# Antibody mutations at the FKBP-type domain of trigger factor

The target was the FKBP-type PPIase domain of Mycobacterium marinum trigger factor: GDFISIDLSAAVDGEDVPNAAAEGLSHEVGSGRLIAGLDDAVVGLSVDESRVFTAKLAAGDHAGRDAEVTVTVKSVKERELP

The starting binder was an antibody Fv: VH: QVQLQQSGPRLVRPSQTLSLTCAISGDSISSSGIAWSWIRQSPSRGLEWLGRTYYHSKWNNDYAVSVKSRITVNPDTSRNQFTLQLNSVTPEDTALYYCARVDIRYGYFDIWGQGTLVTVSS VL: QSALTQPASVSGSPGQSITISCTGTSSDFGGFYTVSWYQQHPDKAPKVLLYENSKRPSGVSSRFSGSKSGNTASLTISGLQAEDQADYHCSSSGYFPLAVFGGGTKLTVL

Backbone model:
Amino acid sequence: GDFISIDLSAAVDGEDVPNAAAEGLSHEVGSGRLIAGLDDAVVGLSVDESRVFTAKLAAGDHAGRDAEVTVTVKSVKERELP
Amino acid sequence: QVQLQQSGPRLVRPSQTLSLTCAISGDSISSSGIAWSWIRQSPSRGLEWLGRTYYHSKWNNDYAVSVKSRITVNPDTSRNQFTLQLNSVTPEDTALYYCARVDIRYGYFDIWGQGTLVTVSS
Amino acid sequence: QSALTQPASVSGSPGQSITISCTGTSSDFGGFYTVSWYQQHPDKAPKVLLYENSKRPSGVSSRFSGSKSGNTASLTISGLQAEDQADYHCSSSGYFPLAVFGGGTKLTVL
Repeated sequence: GDFISIDLSAAVDGEDVPNAAAEGLSHEVGSGRLIAGLDDAVVGLSVDESRVFTAKLAAGDHAGRDAEVTVTVKSVKERELP
Repeated sequence: QVQLQQSGPRLVRPSQTLSLTCAISGDSISSSGIAWSWIRQSPSRGLEWLGRTYYHSKWNNDYAVSVKSRITVNPDTSRNQFTLQLNSVTPEDTALYYCARVDIRYGYFDIWGQGTLVTVSS
Repeated sequence: QSALTQPASVSGSPGQSITISCTGTSSDFGGFYTVSWYQQHPDKAPKVLLYENSKRPSGVSSRFSGSKSGNTASLTISGLQAEDQADYHCSSSGYFPLAVFGGGTKLTVL
């Protein structure tokens, strides 16, 4: 349940995929949304900590390839009702 | 002119497998930059993307989280068609099923099949 | 599951302009996601009107325009015609595989 603010970047074989990068995304932990594997990757991270996980790209020149996705937790806040 | 022609049974019993076929004319199932998707529509859920198959160095599949344990989308290059298999269906899988072509660069569905209404009932 | 919110219905008179909204969360509309719009007449398959928030495929009338700001996308139909009476669906997609649709909006031309 908690909402986190995250930064994402992705690389394939060490080369950045800038169109798959984003900053300041709001994500509900445990939702299974955004990227497969993201929820597991953020377990135990504190603010400003990062982790790399593997996720398959769905678009662009590298569609179908595994990317090295780096997630950085920028803030954590309690779940809020809409 | 790219056209998608759907076929398959319209009535499936609960717990069985729903199987549909989408035949492609005017394009190749192996075309670069193109993916082949299944989408369904029901009054309770609206339009719902289910999954896709496409060729990029190898055959790839992407599936919606809600159905990933039950779905398979398979290409058939010799017949230039692709199939949907959805296992263990329930009445909640009753829907109008569409196949659709996707331009992977932009992620939109530019060509749709005619639709197949599938009823899941005892 | 549908994560995008659309009004259930909108109406307008011939010649008027109307706007249909599509609202999502940051996860649906964050940085690298774009919105597409589809028109669906009764008993017909959807047809794409706009992609990448505002681009029209060849053959789509310039009466259809779109925008996206923050977590809200808009489809505007100017110069309403009787043939515009249909259902309209928004969708978001991006670089990681998850296409999400709105619940649809029924447009009535009075």

The site combined hydrophobic strand residues with alanine-rich loops. Light F96 lay among target A20, I35, L57 and V69, light Y95 against target N19, A20 and A58–G60, and light F32 against a patch including target A22, L25 and L34. Heavy CDR-H2 and CDR-H3 met the target between K56 and G64. Numbering is sequential along each chain, not by an antibody scheme.

All structures and outcomes here were predicted computationally, without experimental testing. Each mutant was compared with the parent sequence, the best design up to that point.

## 1. Light Y95→D

Light Y95→D decreased predicted affinity. This CDR-L3 tyrosine had covered target N19, A20, A59 and G60, and made a backbone hydrogen bond to A58. The mutant could not be placed reliably; a small, charged aspartate probably suited this surface poorly.

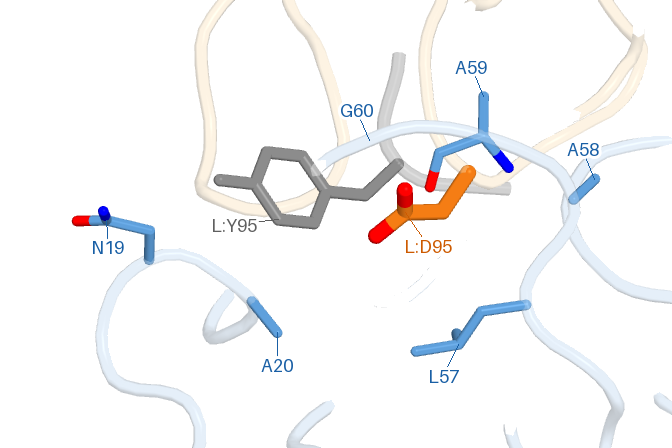
Light Y95→D beside target N19, A20 and L57–G60, with the old side chain gray, the new one orange and target residues blue. Dashes in these pictures mark polar contacts in a single prediction; a bond that most other predictions lack is treated as absent in the text.

## 2. Light G94→P

Light G94→P brought a predicted loss. Glycine had only grazed target A59, and the mutant's binding geometry was uncertain. Proline restricts the backbone and may have distorted CDR-L3.

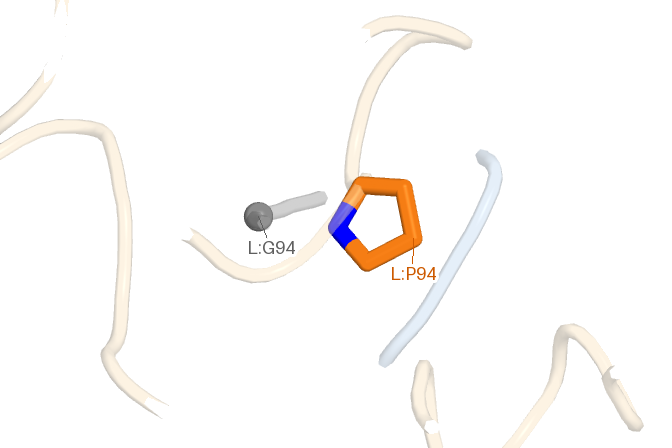
Light G94→P, with no target residue close enough to draw.

## 3. Heavy I104→M and light F32→L

Together, heavy I104→M and light F32→L increased predicted affinity, and both were carried forward. In CDR-H3, methionine kept contact with target A63, lost A59 and gained a backbone-to-backbone hydrogen bond with G60. In CDR-L1, leucine gave up target L8 and A21 but retained A20, A22, L25 and L34, a suitable patch for an aliphatic side chain.

Elsewhere, light Y33 gained a hydrogen bond to target R33, light F96 reached target A10, and light S26 lost its hydrogen bond. Neither mutation could be credited alone.

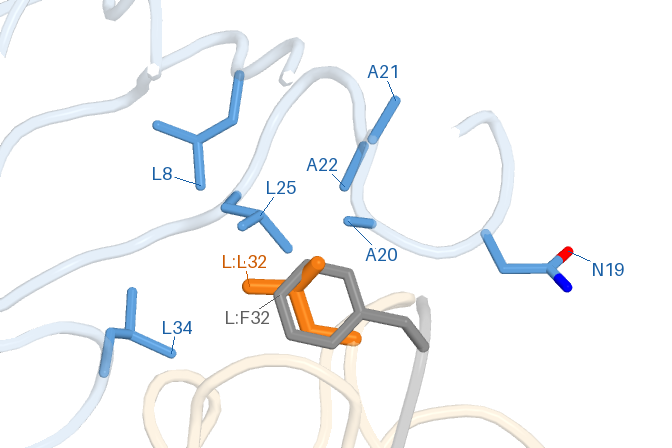
Light F32→L among target L8, A20, A22, L25 and L34.

## 4. Heavy H56→G and light Y95→L

Heavy H56→G with light Y95→L was predicted to weaken binding. Glycine removed a CDR-H2 contact with target R65. Leucine preserved backbone bonding but lost target V17, L57 and G60, along with the hydrogen bond to target N19 that tyrosine made in this parent sequence. Either loss of coverage could have mattered.

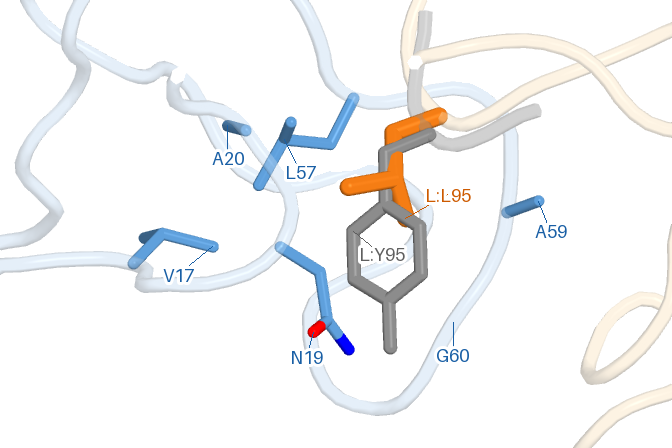
Light Y95→L near target V17, N19, L57 and G60.

## 5. Heavy H56→E and light F96→Y

The predicted effect of heavy H56→E with light F96→Y was negative. Glutamate kept target R65 and added G64. Tyrosine hydrogen-bonded to the backbone of target A20 but lost A10, A55, K56, A67 and V69, suggesting that its hydroxyl kept the ring from settling into the hydrophobic pocket.

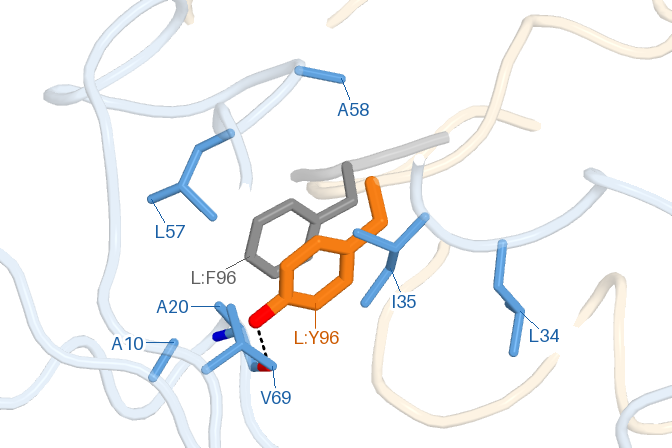
Light F96→Y with target A10, A20, I35, L57 and V69.

## 6. Light G30→E and L32→N

Light G30→E and L32→N gave a large predicted loss. Glycine had lain at the edge of target L25, and no dependable complex emerged. Polar asparagine probably suited leucine's nonpolar patch poorly, though glutamate could also have disturbed CDR-L1.

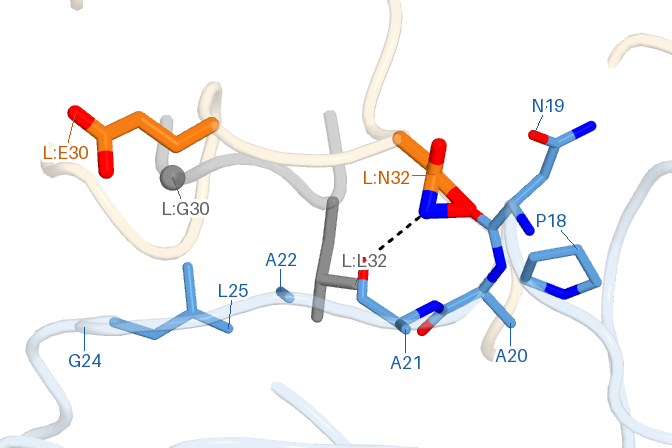
Light G30→E and L32→N near target A20, A22 and L25.

## 7. Light G94→F and F96→V

Predicted affinity decreased sharply with light G94→F and F96→V. The mutant's position was unresolved. Valine was plausibly too short for the pocket at target I35 and L57, while a ring replacing glycine may have crowded the loop.

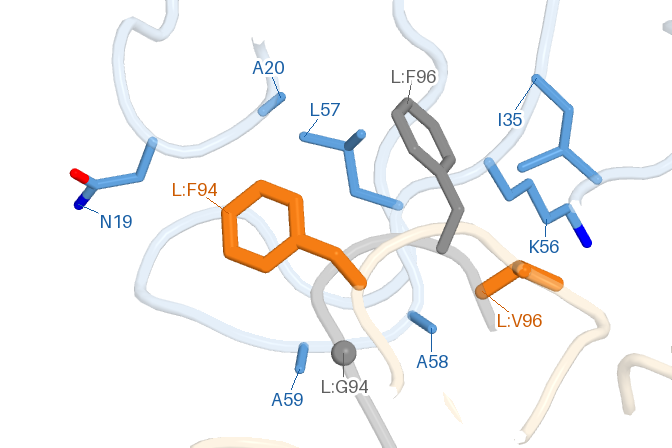
Light G94→F and F96→V near target I35 and K56–A59.

## 8. Light F96→I

On its own, light F96→I was predicted to weaken binding greatly. Phenylalanine had reached target A10, I35, L57 and V69, whereas isoleucine yielded no trustworthy arrangement. Hydrophobicity alone seemed insufficient without the ring's reach and flat shape.

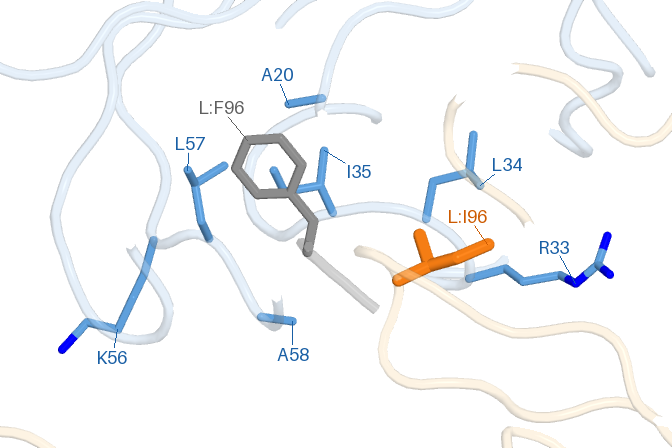
Light F96→I beside target A20, I35 and L57.

## 9. Heavy H56→Q and N60→W

A large predicted loss followed heavy H56→Q and N60→W. Histidine had rested against target R65, and asparagine had brushed target K56. Tryptophan may have been too bulky, but without a reliable complex the cause stayed open.

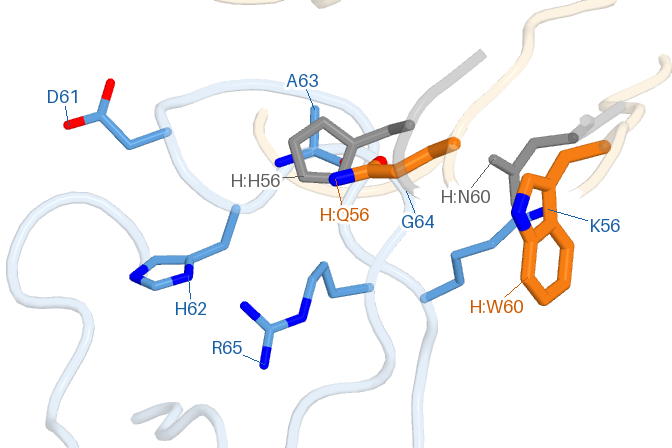
Heavy H56→Q and N60→W near target K56 and D61–R65.

## 10. Light Y33→Q and Y95→L

Light Y33→Q with Y95→L had a strongly negative predicted effect. The pair removed one ring from target R33 and L34 and another from the target loops around N19 and A59. The mutant had no well-defined placement, perhaps because both surfaces lost cover.

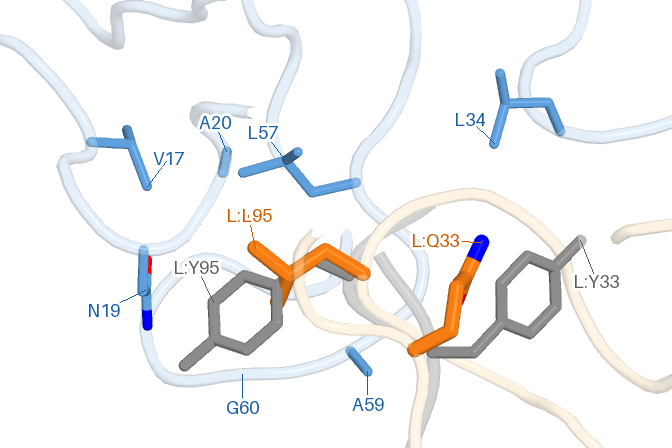
Light Y33→Q and Y95→L with target N19, L34 and A59.

## 11. Light G94→A and V100→T

Light G94→A and V100→T greatly decreased predicted affinity. Valine had contacted target R33; the new contacts could not be established. As with proline and phenylalanine, replacing glycine may have altered CDR-L3, although threonine's polarity could also have contributed.

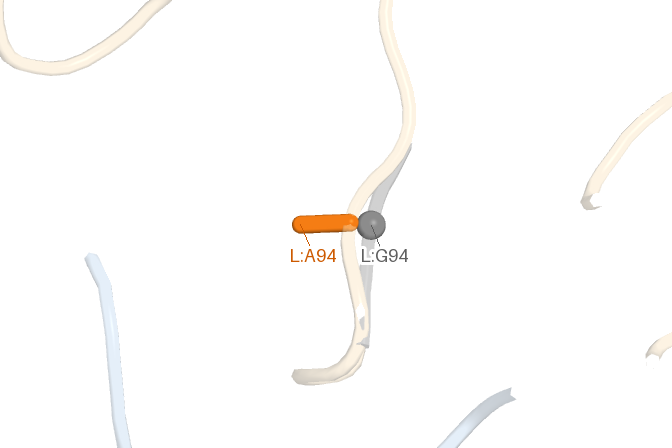
Light G94→A, with no target residue within drawing distance.

## 12. Heavy N60→H and light P97→I

Heavy N60→H with light P97→I left predicted affinity about unchanged, and neither was kept. Histidine only skimmed target K56 and G64. Isoleucine settled against target L34 and light L98 reached target A58, but light Y33 lost target R33, possibly offsetting those additions.

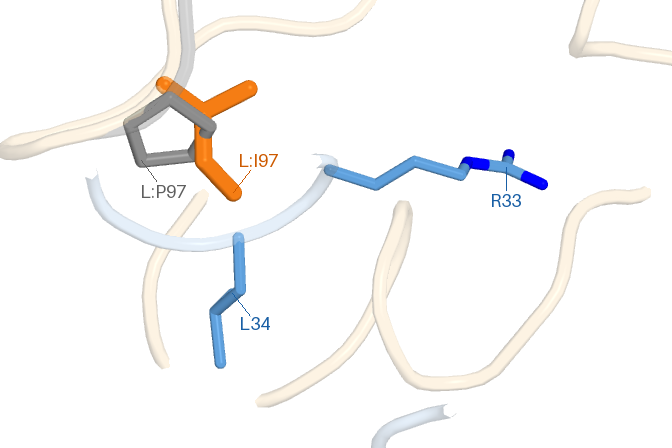
Light P97→I beside target R33 and L34.

## 13. Heavy H56→M and light T34→Y

Heavy H56→M and light T34→Y produced a predicted gain, and both entered the parent sequence. Histidine's contact with target R65 gave way to glancing methionine contacts with A63 and R65. In CDR-L1, tyrosine just reached target N19, where threonine had no steady partner. Light Y33 lost target R33. These contacts did not explain the gain.

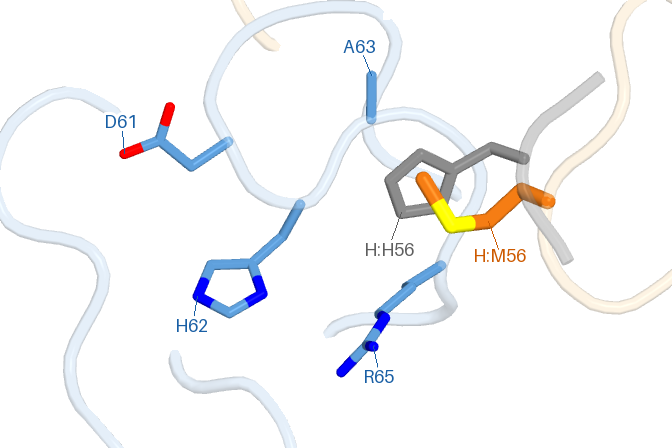
Heavy H56→M near target D61, H62, A63 and R65.

## 14. Light N53→D

Light N53→D caused a steep decrease in predicted affinity. Neither residue at this CDR-L2 position steadily touched the target, though light F96 lost target A67. The added charge may have acted indirectly; the contacts offered little explanation.

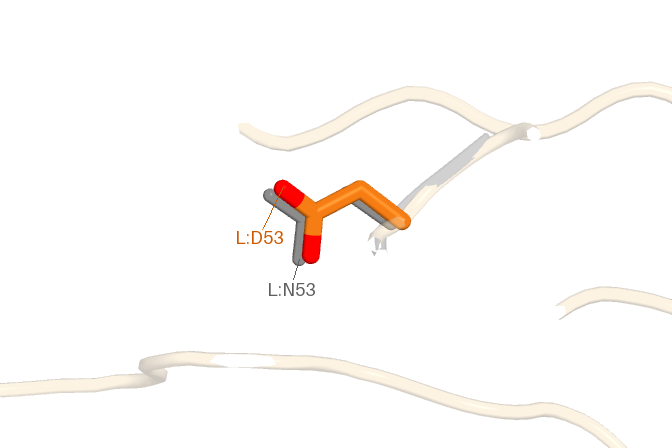
Light N53→D, with the old binder laid onto the new pose and no target residue near enough to draw.

## 15. Heavy M56→H and light P97→I

Heavy M56→H with light P97→I was predicted to weaken binding. Histidine lacked methionine's faint contact with target R65, while isoleucine again met target L34. Since light P97→I had earlier belonged to a neutral pair, this suggested, without isolating it, a preference for heavy M56.

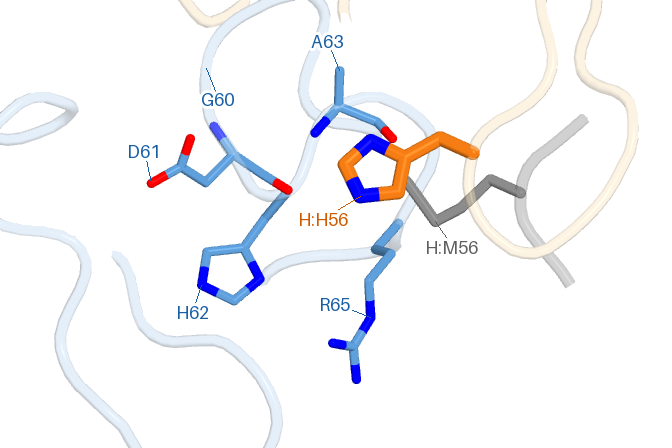
Heavy M56→H near target G60–A63 and R65.

## 16. Light Y34→N and Y95→R

For light Y34→N with Y95→R, the predicted loss was large. Asparagine made no lasting target contact. Arginine kept the backbone bond to target A58 but lost V17, L57, A59 and the hydrogen bond to N19. A flexible, charged chain probably replaced the ring poorly.

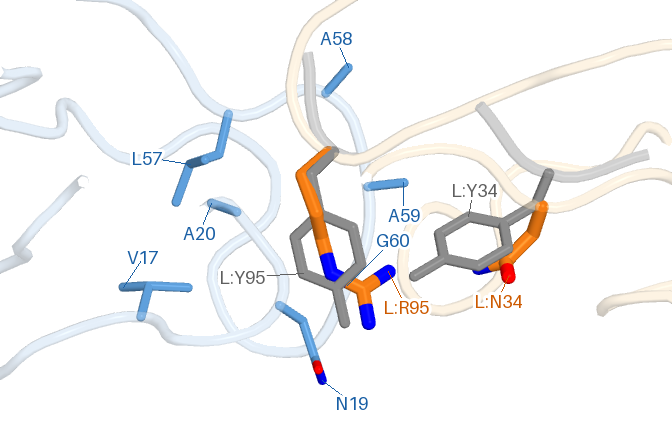
Light Y34→N and Y95→R with target V17, N19 and L57–G60.

## 17. Heavy M56→I and light Y95→F

Heavy M56→I and light Y95→F sharply decreased predicted affinity. Isoleucine leaned on target G64 instead of A63 and R65. Phenylalanine lost target V17, L57 and the hydrogen bond to N19, and light F96 lost target A67. The missing hydroxyl may have mattered, but so may the branched isoleucine.

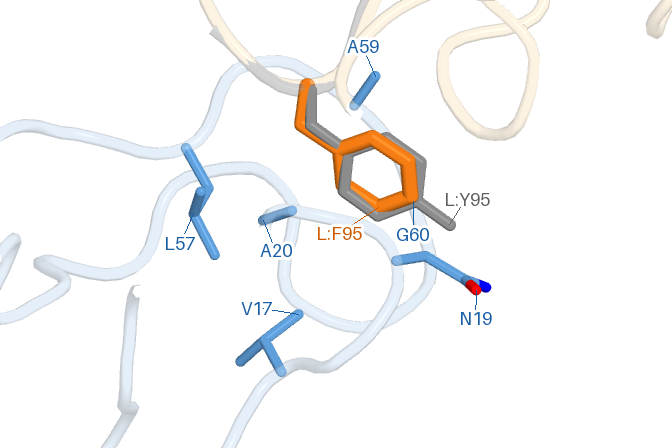
Light Y95→F beside target V17, N19, A20 and L57.

## 18. Light Y34→F

Light Y34→F had a positive predicted effect and was kept. The ring's marginal contact shifted from target N19 to A59, while light Y95 lost target V17 and L57. Added contact therefore did not explain the gain; perhaps this position suited a less polar ring.

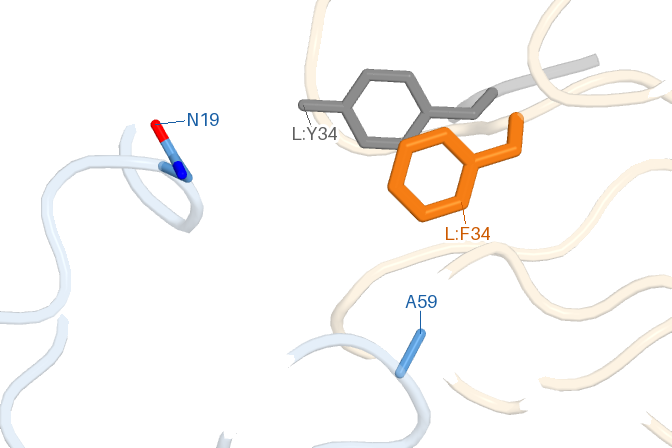
Light Y34→F near target N19 and A59.

## The final design

The best design carried heavy H56→M and I104→M with light F32→L and T34→F. Its predicted gain over the start was large, and its interface was modelled with moderate confidence.

Its sequence was: VH: QVQLQQSGPRLVRPSQTLSLTCAISGDSISSSGIAWSWIRQSPSRGLEWLGRTYYMSKWNNDYAVSVKSRITVNPDTSRNQFTLQLNSVTPEDTALYYCARVDMRYGYFDIWGQGTLVTVSS VL: QSALTQPASVSGSPGQSITISCTGTSSDFGGLYFVSWYQQHPDKAPKVLLYENSKRPSGVSSRFSGSKSGNTASLTISGLQAEDQADYHCSSSGYFPLAVFGGGTKLTVL

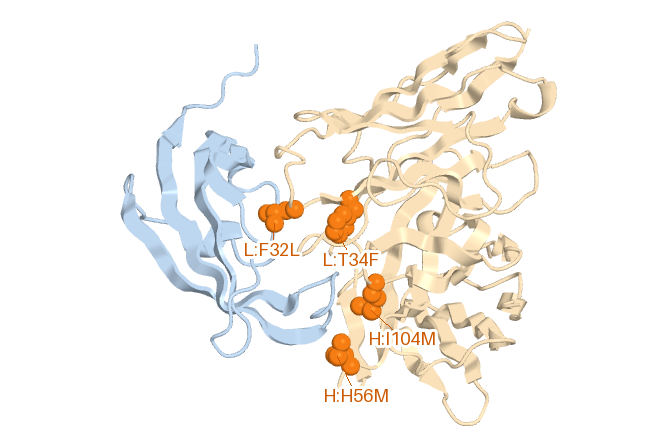
The final complex, with the target pale blue, the binder pale orange and side chains differing from the start as orange spheres.

## What this target wants

The predictions favored an interface centered on CDR-L3: phenylalanine at light 96 for the pocket lined by target A10, I35, L57 and V69, tyrosine at light 95 across target N19, A20, A59 and G60, and glycine at light 94. Nearby, they favored phenylalanine at light 34 and, on evidence from paired mutations, leucine at light 32 and methionines at heavy 56 and 104.

The favored design also held light Y33 against target L34, a salt bridge from heavy D62 to target K56, and hydrogen bonds to the target backbone at A58 (heavy R52, light Y95) and G60 (heavy M104 and R105).

Single mutations argued against isoleucine at light 96, proline at light 94 and aspartate at light 53 or 95. Less directly, pairs argued against the other replacements tried at light 94–96, a polar residue at light 32 and tryptophan at heavy 60.